Designing a minibinder against a Brachybacterium carbohydrate-binding protein

The target was a carbohydrate-binding protein from Brachybacterium, and the sequence used may represent just one of its domains. The site lay toward its C-terminal end and consisted almost entirely of loops.

Target sequence: MPSFDDMTTDDLRAACEEMRTEIDRRDAEAEARASVVAAVEGYAALRGVSVLEAWRALAPEGVQVPDDPEPAPVPDAPAYVRPTGAHDSYKVGDRVTFQGRVYEAAINAIVWSPLAYPQAWKEVR

Starting sequence of the 92-residue helical minibinder: SLSEEFFNALIRLARRYRRAGRVELREFIRGMREHFREFAKKAKPKDVKFAGQLLNQLIDRARAAYKVEKDPRAFLSVVIAMAKEAREFARN

All structures and binding outcomes here came from computation, and none has experimental support. Each round mutated the baseline, meaning the best design so far, and was compared with it. The starting design had no reliably predicted pose on the target.

Round 1. F50W was predicted to be favorable for binding. With Phe50 in its third helix, the binder had no dependable placement, whereas Trp50 settled against the target's Gly85, Ala86 and Val111. Glycine and alanine leave the backbone of a loop exposed, and the broad indole ring probably covered this surface more fully than a phenyl ring could. The variant became the baseline.

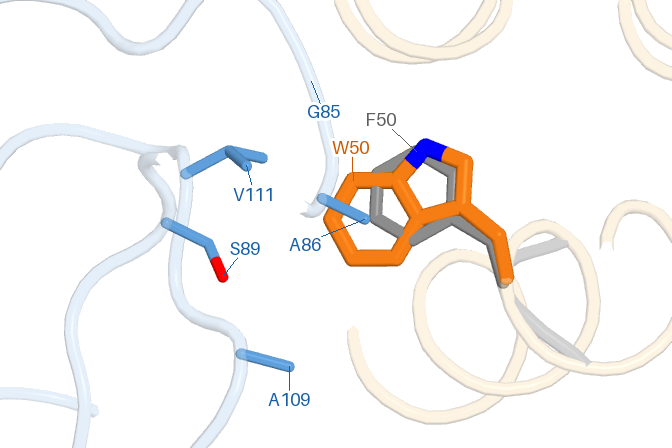
F50W beside target Gly85, Ala86 and Val111, with the old side chain in gray, the new one in orange and target residues in blue. In every panel, a dashed line is a polar contact in that particular model; some don't hold up in repeat predictions, and the text doesn't count them.

Round 2. With Q53N, S77A and E88Q together, predicted affinity fell far below the baseline. Binder Gln53 had rested on target Ala109, while in the fourth helix Ser77 had met target Glu31 and Glu88 had grazed target Thr84. The mutations shortened one side chain, removed a hydroxyl and neutralized a charge. Each looked conservative, yet the variant had no reliable pose, and the blame could not be assigned to any one of them. All three were dropped.

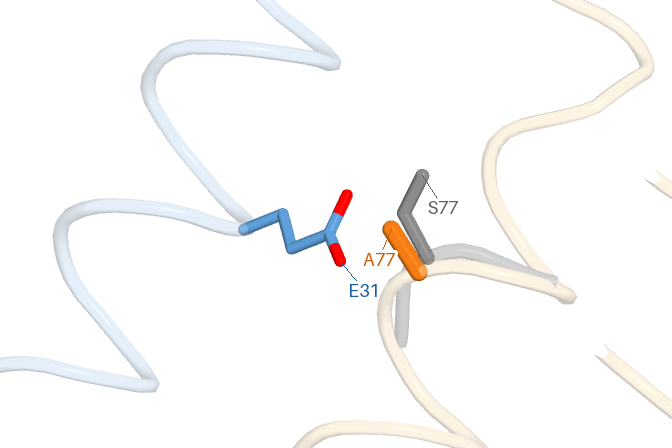
S77A shown with target Glu31.

Round 3. Carrying R18H, the binder improved on the baseline in predicted binding. Arg18, in the first helix, had formed a salt bridge with target Glu31, whereas His18 made no lasting contact. The pose shifted, and binder Ser77 and Glu85 also parted from target Glu31 and Ala38, respectively. Lost contacts do not by themselves explain a gain, but release from this outlying region may have let the binder sit better on the loops. His18 was carried forward.

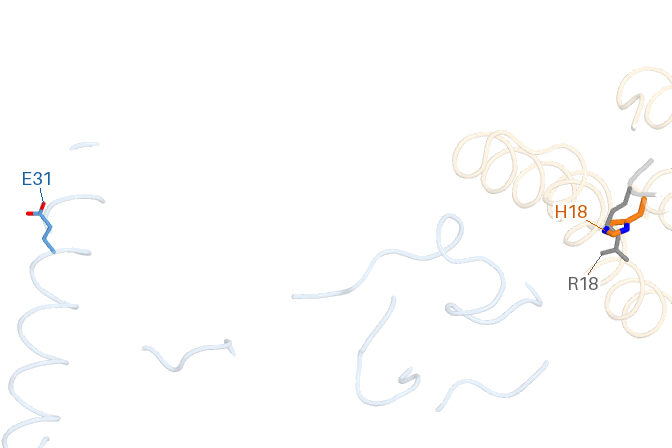
R18H shown with target Glu31.

Round 4. The predicted effect of Q57F with F89T on binding was strongly negative. Gln57, in the binder's third helix, had hydrogen-bonded to the backbone of target Ala109 and lain against Ile107, Trp112 and Tyr117. Binder Phe89, in the fourth helix, had covered target Arg82, Pro83, Val111 and Trp112. A phenyl ring cannot replace an amide's hydrogen bond, and threonine offers little of phenylalanine's nonpolar surface. Either change could have caused the loss of a dependable pose, and neither was kept.

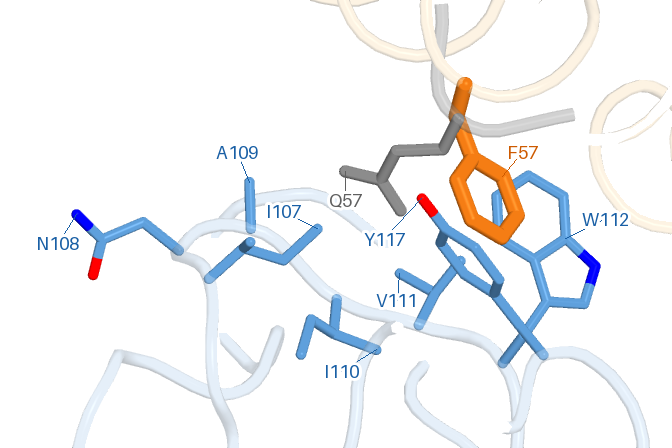
Q57F among target Ile107, Ala109, Trp112 and Tyr117.

Round 5. A86L was flagged for a large predicted loss of affinity. Ala86, in the binder's fourth helix, had sat against target Trp112, and with leucine there the complex could no longer be modelled with confidence. Leucine generally packs well on tryptophan, so the likely problem was room, given the side chains that surrounded it in this baseline. Ala86 stayed.

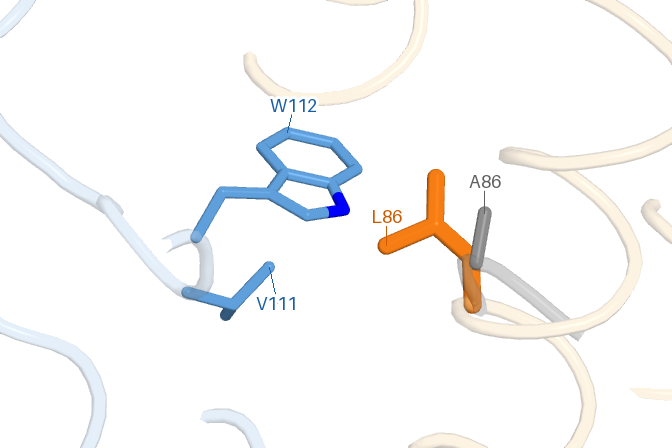
A86L next to target Val111 and Trp112.

Round 6. According to the structural model, W50Y sharply decreased binding to the target. Binder Trp50 had spanned target Gly85, Ala86, Ala109 and Val111, bridging two loop segments, but Tyr50 supported no reliable pose. Phenylalanine had fared similarly at the start, which suggested that this patch needed the size and shape of the fused indole rather than just any aromatic ring. The baseline was retained.

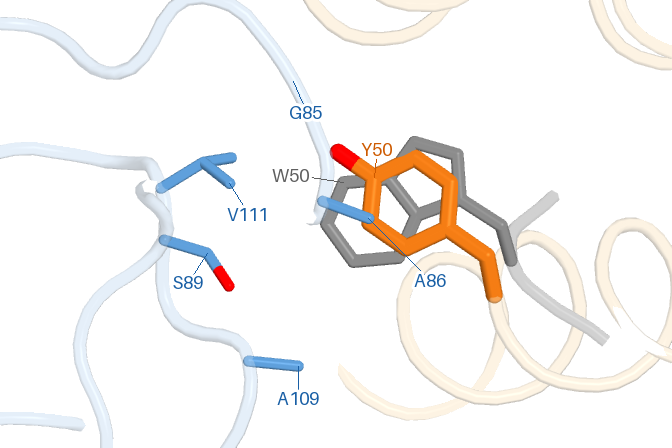
W50Y facing target Gly85, Ala86, Ala109 and Val111.

Round 7. E85R was predicted to be highly unfavorable for binding. Glu85, in the binder's fourth helix, had lain against target Trp112 and hydrogen-bonded to it. A carboxylate can accept a hydrogen bond from an indole NH, while arginine's side chain is a donor and would bring positive charge near target Arg82. Both effects plausibly contributed to the absence of a convincing pose. The mutation was discarded.

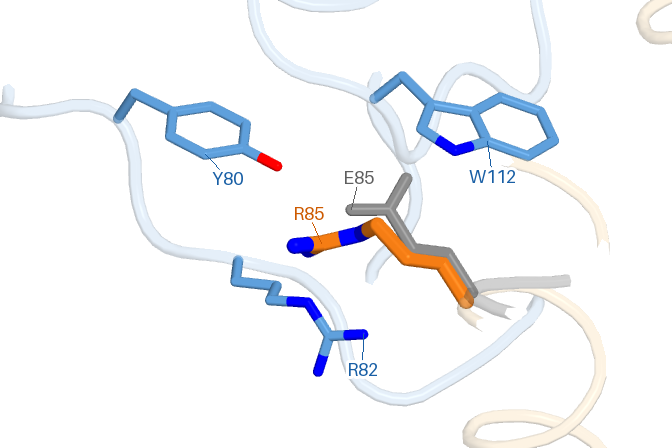
E85R near target Tyr80, Arg82 and Trp112.

Round 8. With F89Y, predicted affinity stayed about level with the baseline. Binder Tyr89 kept phenylalanine's packing on target Arg82, Pro83 and Val111 and added a hydrogen bond to Arg82, but it no longer reached Trp112. The pose also moved, separating binder Arg61 from target Pro118. The new polar contact apparently did no more than offset the lost packing, and Phe89 remained.

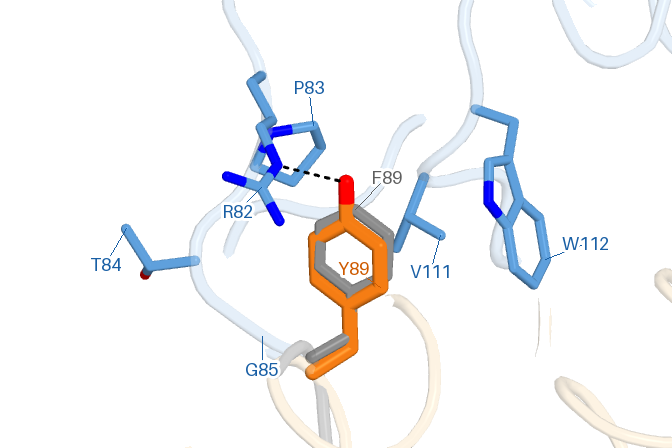
F89Y with target Arg82, Pro83, Val111 and Trp112.

Round 9. Carrying L54F, the binder was severely impaired in predicted binding relative to the baseline. Leu54, in the third helix, had nestled against target Trp112, and the phenylalanine variant could not be placed reliably. Both residues are hydrophobic, so shape was the likelier cause: a rigid, flat ring may not have fitted where the branched leucine did. Leu54 was kept.

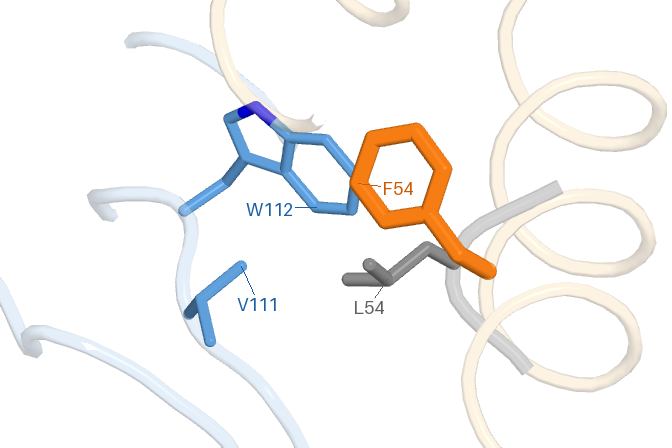
L54F beside target Val111 and Trp112.

Round 10. The combined effect of E34R, F39Y and F89L on modelled binding was negative. Binder positions 34 and 39, in the second helix, had no persistent target contact before or after. Leu89 touched target Thr84 and Val111, giving up phenylalanine's contacts with Arg82, Pro83 and Trp112. Binder Glu85 and Ala86 stopped packing against target Trp112, and binder Glu88 lost a salt bridge to target Arg82. New hydrogen bonds, from binder Trp50 to target Ser89 and from binder Gln57 to the backbone of target Asn108, seemingly did not compensate. Position 89 was the natural suspect, although this round did not isolate it. The set was rejected.

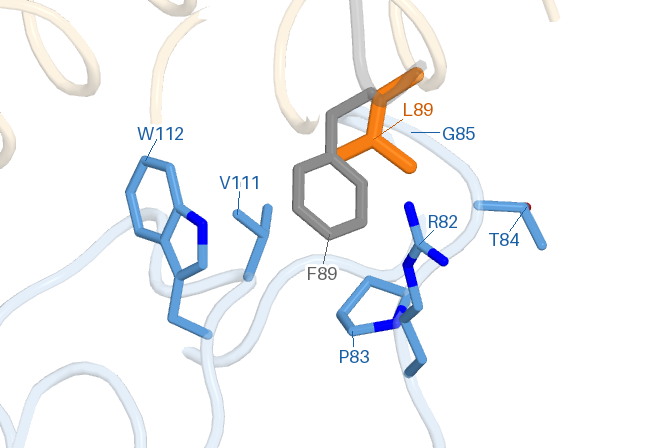
F89L with target Arg82, Pro83, Thr84, Val111 and Trp112.

Round 11. A9K with V78K was flagged for a predicted gain in affinity. Neither position, in the binder's first and fourth helices respectively, held any steady contact with the target before or after, yet the interface rearranged. Binder Gln57 gained a hydrogen bond to the backbone of target Val111, and binder Arg61 came to lie against target Trp112 and Ala116. Meanwhile, binder Leu54, Gln57 and Arg61 lost their packing on target Trp112, Ile107 and Pro118, respectively. The lysines presumably acted indirectly, in a way the contacts did not reveal. Both entered the baseline.

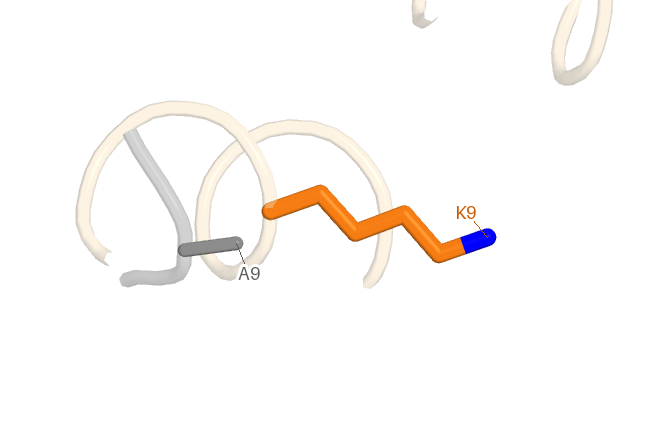
A9K, with no target residue close enough to be drawn.

Round 12. According to the model, F89L alone decreased binding to the target. As in round 10, binder Leu89 reached target Thr84 and Val111 but left Arg82, Pro83 and Trp112. Binder Trp50 also slipped off target Ala109. With its neighbors unchanged, the smaller side chain probably left part of the site underfilled, so Phe89 was retained.

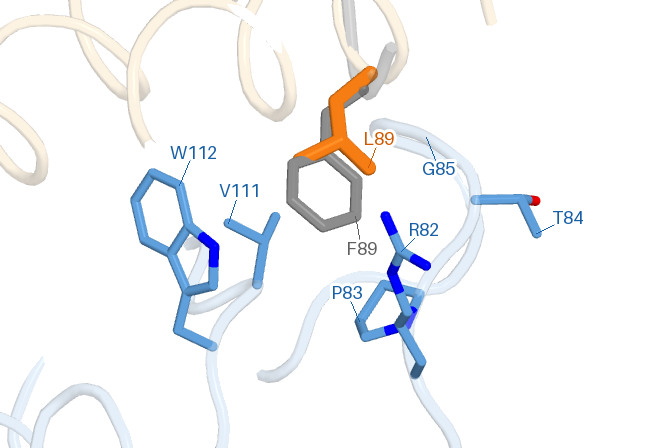
F89L amid target Arg82, Pro83, Thr84, Val111 and Trp112.

Round 13. L58P, R61N and E85T together were predicted to be very unfavorable for binding. Binder Leu58 had only brushed target Trp112, but proline tends to disrupt a helix, and this helix carried much of the interface. Binder Arg61 had stretched across target Trp112, Ala116 and Tyr117 and hydrogen-bonded to the Ala116 backbone, a reach that asparagine lacks. Threonine at binder position 85 was likewise probably too short to keep glutamate's hydrogen bond to target Trp112. No trustworthy pose emerged, and the set was dropped with no single cause identified.

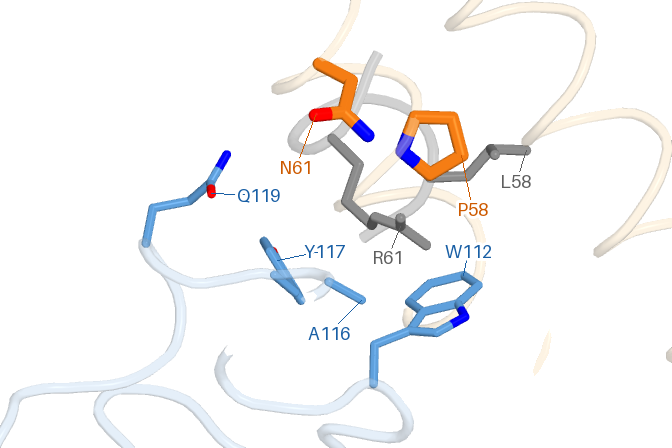
R61N and L58P near target Trp112, Ala116 and Tyr117.

Round 14. With A74V, A86L and F89L, predicted affinity rose above the baseline. Binder position 74, in the fourth helix, stayed clear of the target. Leu86 packed against target Trp112, which alanine had by then only skimmed, and Leu89 again lay on target Thr84 and Val111. Binder Met82 also gained contact with target Trp112, while binder Glu85 stopped packing on it and binder Trp50 left target Ala109.

A86L and F89L had each lowered predicted binding when tried alone. Their positions are about one helical turn apart, so shrinking residue 89 may have made room for Leu86, which in turn covered the tryptophan that Phe89 had vacated. This remained an inference, because Val74 arrived with them and the baseline had changed since round 5. All three were carried forward.

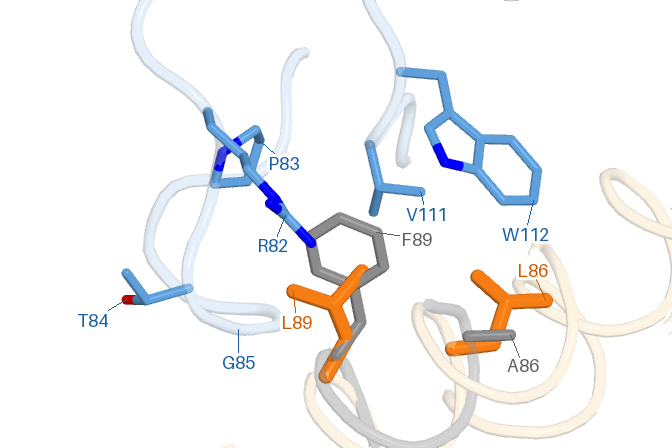
F89L and A86L with target Thr84, Val111 and Trp112.

Round 15. Carrying Q53E, the binder was essentially unchanged from the baseline in predicted binding. Glu53, in the third helix, rested on target Ala109 just as glutamine had, and binder Asn92 picked up a hydrogen bond to the backbone of target Thr84. The similar shapes of the two side chains apparently mattered more here than their charge. Gln53 stayed.

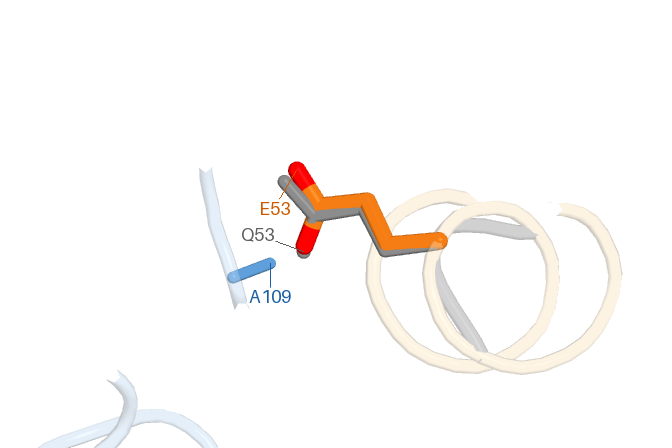
Q53E beside target Ala109.

Round 16. The predicted effect of L54D, Q57Y and R61V on binding was strongly negative. In the binder's third helix, Leu54 had packed against target Val111, and Gln57 had hydrogen-bonded to the backbone of target Ala109 and Val111 while lying on Trp112 and Tyr117. Binder Arg61 had spanned target Trp112, Ala116 and Tyr117. The mutations put a charge at a nonpolar contact, replaced an amide with a bulky ring and cut back a long side chain. Any of these could have cost the variant its reliable pose, and none was adopted.

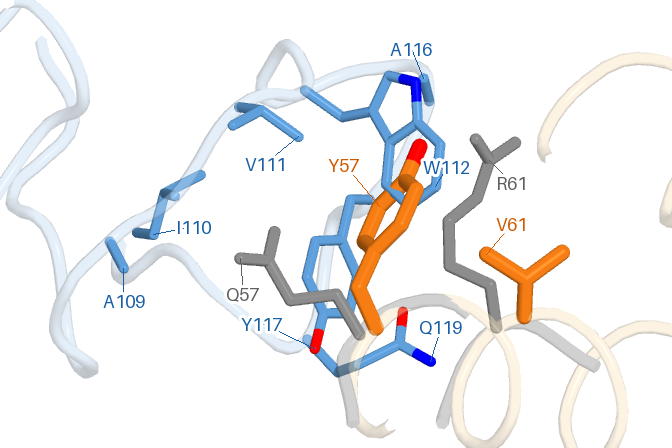
Q57Y and R61V near target Ala109, Val111, Trp112, Ala116 and Tyr117.

The best design was the one from round 14, carrying A9K, R18H, F50W, A74V, V78K, A86L and F89L. Its predicted binding was far better than that of the start, and its interface was modelled with confidence.

Final sequence: SLSEEFFNKLIRLARRYHRAGRVELREFIRGMREHFREFAKKAKPKDVKWAGQLLNQLIDRARAAYKVEKDPRVFLSKVIAMAKELRELARN

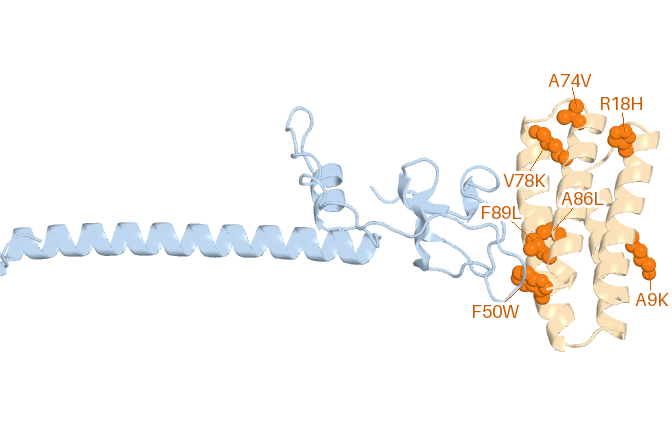
The whole final complex, with the target in pale blue, the binder in pale orange and side chains that differ from the start as orange spheres.

Overall, the predictions favored a binder whose third and fourth helices enclosed target Val111 and Trp112. They preferred tryptophan at binder position 50, over target Gly85, Ala86, Ser89 and Val111. Aliphatic side chains supplied the remaining nonpolar core, with binder Leu54 and Leu89 on target Val111, and binder Met82 and Leu86 on target Trp112.

Around that core, the favored design used polar side chains. Binder Gln57 and Arg61 hydrogen-bonded to the target's loop backbone, and binder Asp60 to target Tyr117. Binder Glu85 paired with target Arg82 and hydrogen-bonded to Trp112. Binder position 53 accepted glutamine or glutamate, and the salt bridge to target Glu31 was dispensable.

The predictions argued against a smaller ring at binder position 50, phenylalanine at 54 and arginine at 85. They also disfavored every variant that replaced Gln57 or Arg61, although those residues were only changed alongside others. At positions 86 and 89 they favored choosing side chains together, since leucine at either alone was a setback, while leucine at both, accompanied by Val74, gave the best predicted binding.